Target, the archaeal signal recognition particle 19 kDa protein: MKQPGKRVIWPANLDSTKSREEGRKLAKGLAVQAPRLEEINEAATRLSLEAEVAAGKSRPRSWWEKGGYVILPKNDARTTMLRSLASEIKKIRAAKSSQEKTRK

Starting antibody Fv, numbered sequentially along each chain: VH: EVQLVESGGVLVKPGGSLKLSCAASGFTFSDYSMSWVRQTPEKRLEWVATILRSGRTTYYTDDVKGRFTVSRDNARNNLFLQMSHLRSEDTGIYYCSRPGEFGSIDFWGRGTTLTVSS VL: DIQMTQSPTSLSVSVGETVTITCRISENIDPPVAWYQQKEGKSPQLLVYATDKLADGVPSRFSGSGSGTQYSLKINSLQSEDFGNYYCQHAYNFRATFGGGTKVEIK

Predicted complex (target, then binder):
């Protein structure tokens, strides 16, 4: 059985607007445009993943961007986790888009 | 090696109270949420309660709200289920369980049997 | 509450046959689904998580699939050690839901 660890997830890791050099860890087509920490946290909750949010933190190589990160307690594989989070954010956004269309 | 050992299951009359315990070893207990799942005599599995890592946040199935309290002692690696106002439909095998990836349960204890009968 | 309806309730099959167990979720939340095997007198054991990923040590004759509201566990070329009960499960917002179970027994 694999020992669980903690995994730091930066928004750039699943951001389709970022290059791989800028921190994207997921194929661009599977990623999400400019994901916010609150969306990543909501996605984690829907997936029953207990997340910790550290707002206002900067990546060492992006000190001018203070968006923060999320710590997840489980690590099967980073790519699988990122793909699931991105997919769940897309579902969250699609639900909000449908609600906006019906609110005339 | 991950081990989850439940204890405390006995015969109890309706309306009674009981506290179940689970001793955990082989992993960093405080890094995991924990759950109780029961199995009815008809072999159905029913989720009972979940407690998050710190012990501050809990979730319960509707049937047990107000009667059951899940708790944990991270210093001693113990999970507990305090039960009151027991009913015959609470009869079953109670499993200490460790949630894993994507809401799965990657380890189950051996179970402790609770019988609620006149 | 979101329900999981598992079918069939029981199967009577011979060694070497292929078995498919299905699970339907009452709402289209498209969740990751887990599958468990429980042999007589034993605790449940995880077979599949995240819908289609095998747990460590699980033989490749097991496979999971599905999306949306429809999910399946397939056992190719069933072996004598595969008889027992099987359960599907999902969790949503830290609340778990199990299917009703499927007893797979020797014909």
């Amino acid at each position: 059985m694999k020992q669980p660890g903690k995994r730091v997830i930066w928004p750039a890791n699943l951001d389709s607007t970022k290059s791989r050099e800028e921190g994207r860890k997921l194929a661009k087509g599977l990623a999400v445009q400019a994901p916010r920490l609150e969306e990543i946290n909501e996605a984690a909750t829907r997936l029953s993943l207990e997340a910790e949010v550290a707002a206002g933190k900067s990546r060492p190589r992006s000190w001018w961007e203070k968006g923060g990160y999320v710590i997840l307690p489980k690590n099967d594989a980073r790519t699988t986790m990122l793909r699931s989070l991105a997919s769940e954010i897309k579902k969250i956004r699609a639900a909000k888009s449908s609600q906006e269309k019906t609110r005339k | 090696e991950v081990q989850l050992v439940e204890s405390g299951g006995v015969l109890v009359k309706p309306g009674g109270s009981l506290k179940l315990s689970c001793a955990a070893s082989g992993f960093t207990f405080s890094d995991y949420s924990m759950s109780w799942v029961r199995q009815t005599p008809e072999k159905r599995l029913e989720w009972v309660a979940t407690i998050l890592r710190s012990g501050r946040t809990t979730y319960y199935t509707d049937d047990v709200k107000g009667r059951f309290t899940v708790s944990r002692d991270n210093a001693r690696n113990n999970l507990f289920l305090q039960m009151s106002h027991l009913r015959s439909e609470d009869t079953g095998i109670y499993y200490c369980s460790r949630p894993g990836e994507f809401g799965s349960i990657d380890f189950w204890g051996r179970g402790t049997t609770l019988t609620v009968s006149s | 509450d979101i329900q999981m309806t598992q079918s069939p309730t029981s199967l009577s099959v011979s060694v070497g046959e292929t078995v498919t167990i299905t699970c339907r979720i009452s709402e289209n939340i498209d969740p990751p689904v887990a599958w468990y095997q429980q042999k007589e007198g034993k605790s449940p054991q995880l077979l599949v998580y995240a819908t289609d990923k095998l747990a460590d040590g699980v033989p490749s004759r097991f496979s999971g699939s599905g999306s949306g509201t429809q999910y399946s566990l397939k056992i190719n070329s069933l072996q004598s050690e595969d008889f027992g009960n099987y359960y599907c499960q999902h969790a949503y917002n830290f609340r778990a839901t199990f299917g009703g179970g499927t007893k797979v027994e020797i014909k």

Every structure and binding effect described here is predicted by computation, not measured.

## Candidate 1

Does heavy-chain R53->K + light-chain P32->L favour or disfavour binding?

Prediction: It strongly disfavours binding. In the baseline, the best design so far, R53 in CDR-H2 forms salt bridges with target E50 and E52, and P32 in CDR-L1 rests against target L47. The variant has no reliable docked structure. Lysine may not reproduce arginine's two-way pairing, but either swap could be responsible.

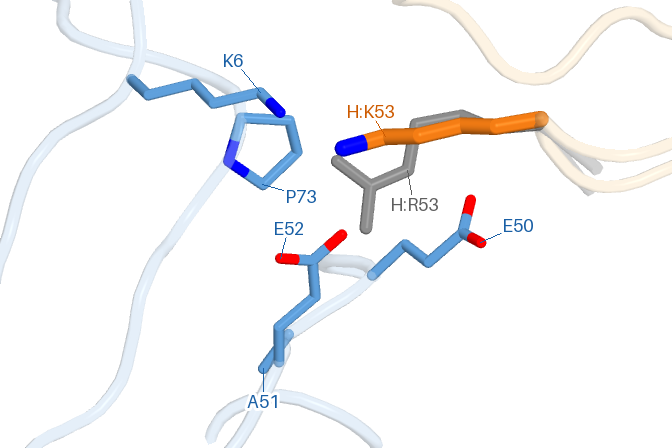
Heavy-chain R53->K laid onto the baseline pose near target K6, E50 and E52, with the old side chain gray, the new one orange and target residues blue. These views use one predicted model apiece and draw its polar contacts as dashes; the description keeps to bonds found in a majority of the models.

## Candidate 2

Is heavy-chain D106->S positive, negative or null for affinity?

Prediction: Positive, most likely, and S106 joins the baseline. Neither residue at this CDR-H3 position holds a steady contact with the target, so contacts do not explain the gain.

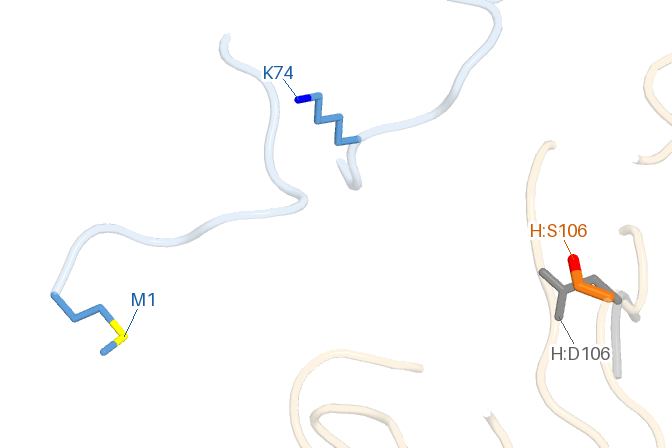
Heavy-chain D106->S, with target M1 and K74.

## Candidate 3

Would heavy-chain L52->V make the binder better?

Prediction: Probably not; it looks far worse. L52 in CDR-H2 lies against target E50, and with valine the complex cannot be modelled with confidence. The shorter, beta-branched side chain may fit this spot poorly.

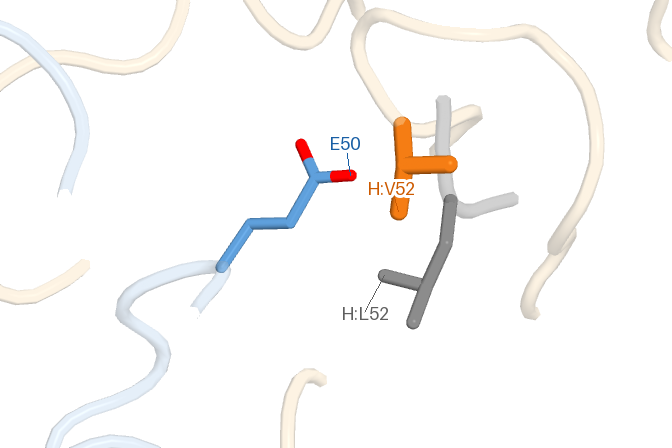
Heavy-chain L52->V, with target E50.

## Candidate 4

How does heavy-chain E101->Q alter recognition of the target?

Prediction: Recognition improves, and Q101 is kept. E101 in CDR-H3 touches target N75 and hydrogen-bonds to the backbone of target D76, but puts one negative charge beside another. Glutamine retains only the N75 contact here, so relief from repulsion seems to outweigh the lost bond.

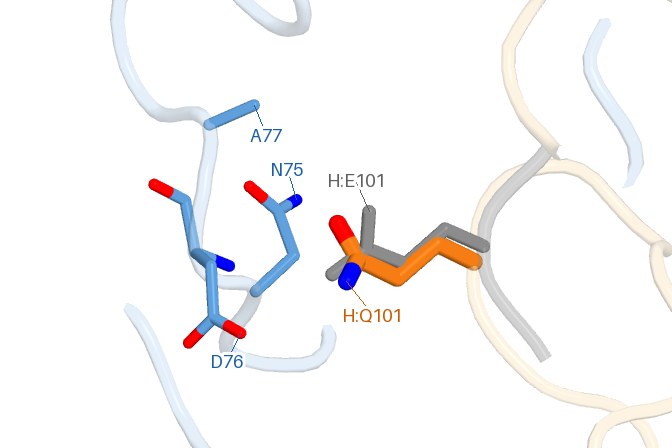
Heavy-chain E101->Q, with target N75, D76 and A77.

## Candidate 5

Does the light-chain F94->D variant gain or lose affinity?

Prediction: It loses a great deal. F94 in CDR-L3 sits against target T45, S48, L49 and E50, and its backbone hydrogen-bonds to S48. Aspartate yields no dependable pose, plausibly because it removes the ring's broad surface and brings negative charge near E50.

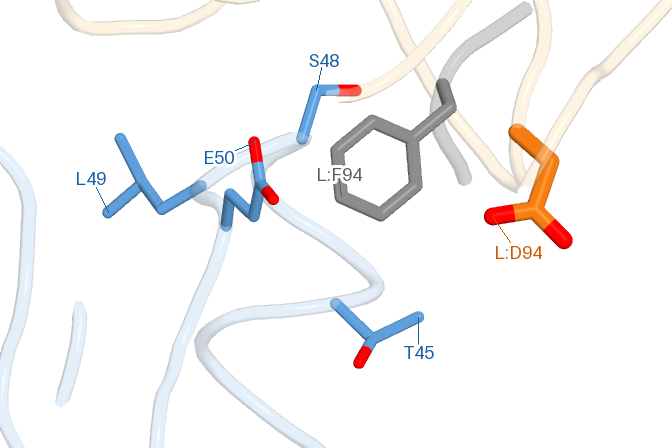
Light-chain F94->D laid onto the baseline pose, with target T45, S48, L49 and E50.

## Candidate 6

Is binding favoured or disfavoured by light-chain I29->L + D30->N?

Prediction: It is favoured, and both CDR-L1 swaps carry forward. Position 29 keeps its backbone hydrogen bond to target K91. D30 has a salt bridge, a backbone hydrogen bond and packing with that lysine, whereas N30 only grazes it. These losses do not explain the gain, and neither swap can be credited alone.

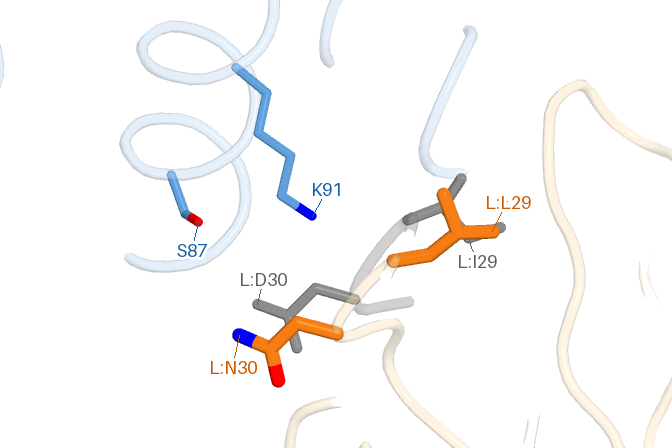
Light-chain I29->L + D30->N, with target S87 and K91.

## Candidate 7

How does light-chain Y92->H + N93->E rate for affinity?

Prediction: Negative, most likely. In CDR-L3, histidine meets target R46 as tyrosine does. E93 preserves the backbone-to-backbone bond with R46 and adds packing against it and target T45, while light-chain K53 gains contact with target T80. The extra contacts leave the decline unexplained.

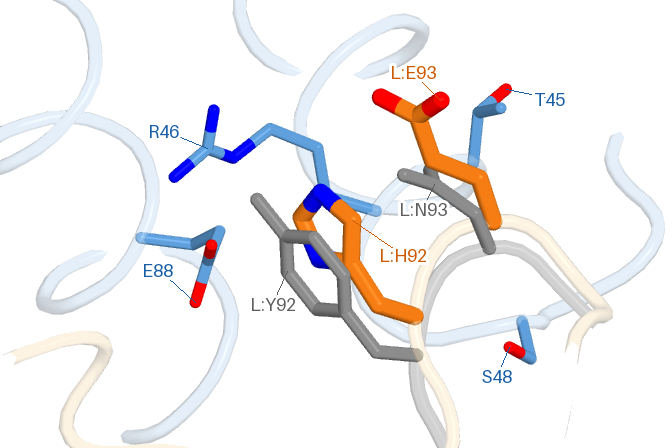
Light-chain Y92->H + N93->E, with target T45, R46, S48 and E88.

## Candidate 8

Would light-chain A91->S improve the binder?

Prediction: Probably not; it looks unchanged, so A91 stays. This CDR-L3 alanine only brushes target R46 and S48. Serine adds a hydrogen bond to S48, which may merely repay the cost of taking its hydroxyl out of water.

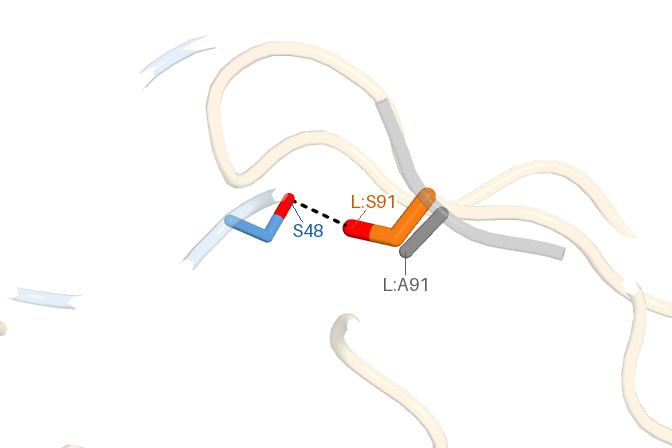
Light-chain A91->S, with target S48.

## Candidate 9

What does light-chain Y49->D do to recognition?

Prediction: Recognition is essentially unchanged, and Y49 remains. This framework tyrosine makes glancing contact with target D76, and aspartate makes no lasting contact, so little appears to be at stake.

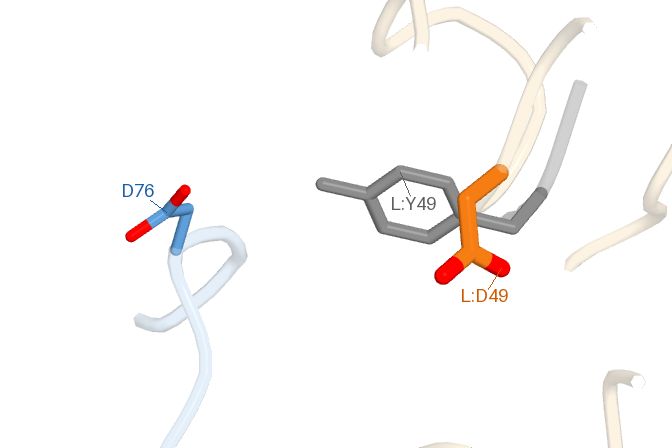
Light-chain Y49->D, with target D76.

## Candidate 10

Does light-chain F94->Y gain or lose affinity against the baseline?

Prediction: It loses affinity. Tyrosine keeps the contacts with target T45, S48 and L49 and adds a hydrogen bond to the L49 backbone. It no longer lies against target E50, which instead bonds to heavy-chain S33. Taken with the aspartate result, this suggests the site prefers a nonpolar ring.

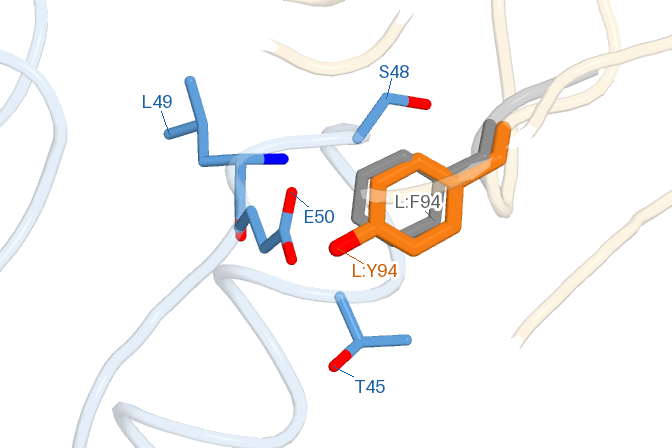
Light-chain F94->Y, with target T45, S48, L49 and E50.

## Candidate 11

Does light-chain K53->W favour or disfavour binding?

Prediction: It does neither, so K53 stays. This CDR-L2 lysine touches target A77. Tryptophan also reaches target D76, but light-chain P32 loses contact with target L47, and the two changes may cancel.

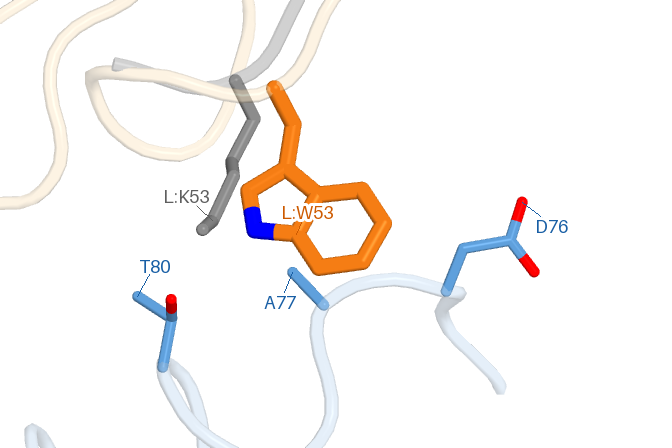
Light-chain K53->W, with target D76, A77 and T80.

## Candidate 12

Is light-chain A96->M positive, negative or null for affinity?

Prediction: Null, most likely, and A96 remains. Neither side chain at this CDR-L3 position engages the target consistently, so the extra bulk seems to add nothing.

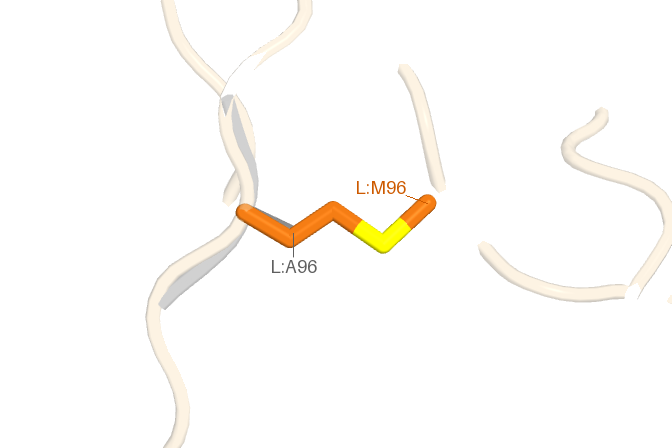
Light-chain A96->M, with no target residue close enough to draw.

## Candidate 13

Would light-chain P32->F + Y92->R make the binder better?

Prediction: Probably, yes, and both enter the baseline. F32 keeps proline's contact with target L47 and extends to target S84. R92 lies against target R46 as tyrosine does, now with like charges close together, but adds a salt bridge to target E88 and a bond from its backbone to target S48.

Elsewhere, heavy-chain Q101 gains hydrogen bonds to target D76 and heavy-chain R53 pairs with target E52, while heavy-chain F102 leaves target L47, L49 and S84. The larger ring and new polar bonds plausibly help, though the swaps' separate shares are unknown.

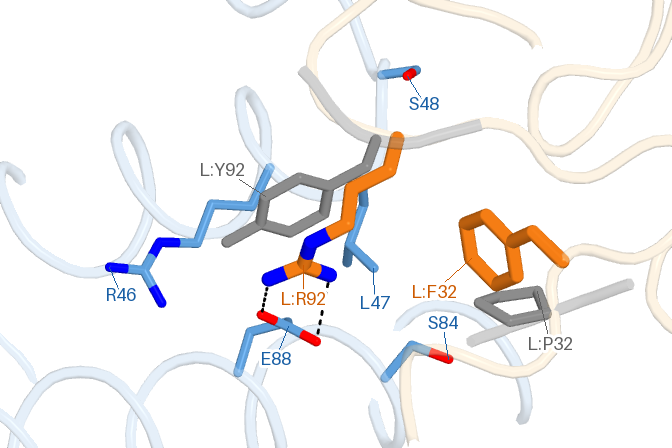
Light-chain P32->F + Y92->R, with target R46, L47, S48, S84 and E88.

## Candidate 14

How does heavy-chain L52->M + light-chain L29->M affect recognition?

Prediction: Recognition worsens. M52 still lies against target E50, M29 loses leucine's faint contact with target K91, and light-chain P31 picks up target T80. Flexible methionine may fit less snugly at either position, but these small shifts do not settle the cause.

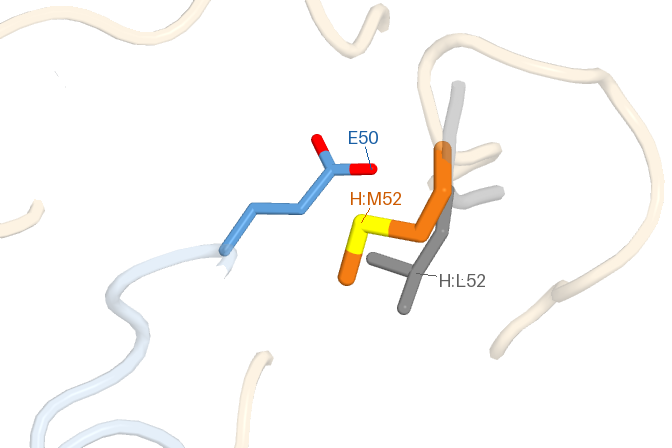
Heavy-chain L52->M, with target E50.

## Candidate 15

Does the heavy-chain Q101->L variant gain or lose affinity?

Prediction: It loses affinity. Q101 now touches target N75 and D76 and hydrogen-bonds to both the backbone and side chain of D76. Leucine cannot make those side-chain bonds and only skims target L49 and A77. Heavy-chain F102 also shifts from target N75 and A77 to L47 and S84, and light-chain R92 loses its bond to target S48. With glutamate also inferior, the position appears to suit a polar, uncharged residue.

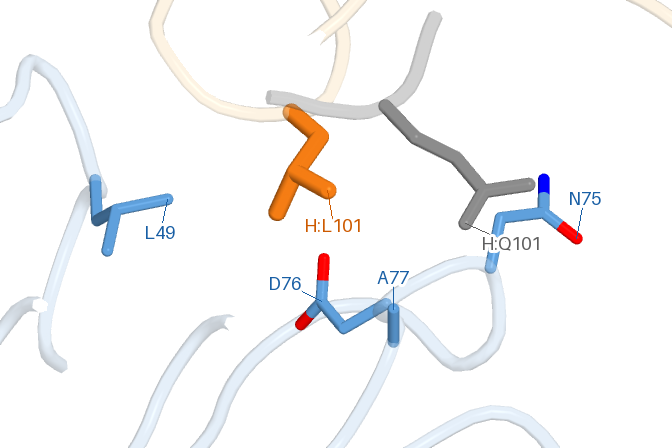
Heavy-chain Q101->L, with target L49, N75, D76 and A77.

## Candidate 16

Is binding favoured or disfavoured by light-chain N30->H?

Prediction: Neither, so N30 stays. Both residues rest against target L47. Light-chain R92 loses its salt bridge to target E88 and its packing against target R46, but also escapes R46's positive charge, perhaps balancing the loss.

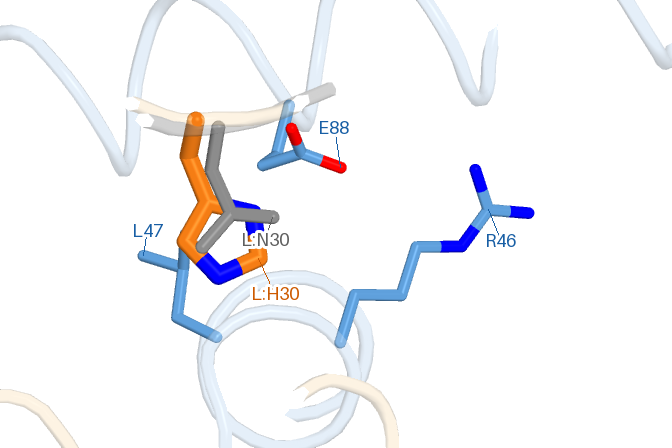
Light-chain N30->H, with target R46, L47 and E88.

## Candidate 17

How does heavy-chain L52->R + light-chain R92->S rate for affinity?

Prediction: Negative, most likely. R52 keeps the contact with target E50 and adds a salt bridge to it, and heavy-chain S33 also meets E50. S92, however, gives up the bridge to target E88 and the bond to target S48, and scarcely reaches target R46 or S48. Those losses may outweigh the new bridge, or arginine may fit position 52 poorly.

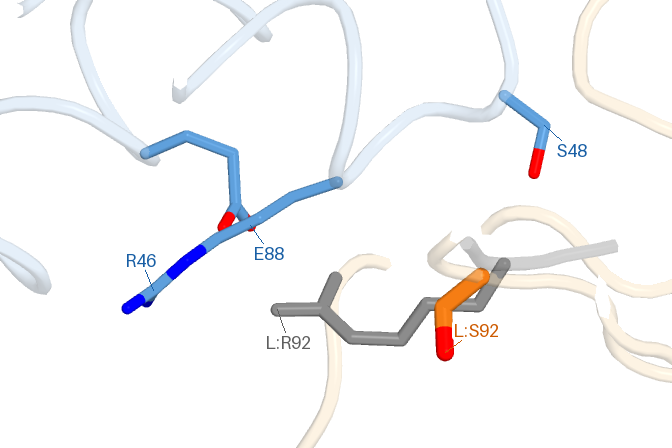
Light-chain R92->S, with target R46, S48 and E88.

## What this target wants

The best design is candidate 13, carrying heavy-chain E101->Q + D106->S and light-chain I29->L + D30->N + P32->F + Y92->R. It is predicted to bind far better than the start, with a confidently modelled interface.

Final sequence: VH: EVQLVESGGVLVKPGGSLKLSCAASGFTFSDYSMSWVRQTPEKRLEWVATILRSGRTTYYTDDVKGRFTVSRDNARNNLFLQMSHLRSEDTGIYYCSRPGQFGSISFWGRGTTLTVSS VL: DIQMTQSPTSLSVSVGETVTITCRISENLNPFVAWYQQKEGKSPQLLVYATDKLADGVPSRFSGSGSGTQYSLKINSLQSEDFGNYYCQHARNFRATFGGGTKVEIK

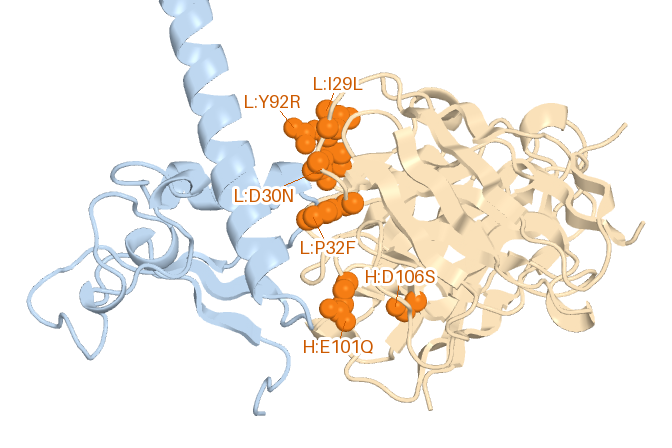
The final complex, with the target pale blue, the binder pale orange and side chains that differ from the start as orange spheres.

Along target T45 to E50, the predictions favour a nonpolar aromatic ring at light-chain F94, with light-chain positions 92 to 94 making backbone hydrogen bonds. Target E50 and E52 are served by leucine at heavy-chain 52 and arginine at heavy-chain 53. Near target D76, the preference is for a neutral amide at heavy-chain Q101, beside heavy-chain F102, which covers target N75, A77, T80 and M81. Light-chain F32 and R92 are favoured as a pair, supplying a ring against target L47 and S84 and a positive charge for target E88. Heavy-chain S106 and the light-chain L29 and N30 pair also help, for reasons the contacts do not reveal.

The predictions argue against aspartate or tyrosine at light-chain 94, an acidic or greasy residue at heavy-chain 101, and valine at heavy-chain 52. Other replacements at heavy-chain 52 and 53 fare poorly too, though only in paired swaps. The single swaps at light-chain 30, 49, 53, 91 and 96 make little difference, and an added hydrogen bond or salt bridge does not by itself ensure better predicted binding.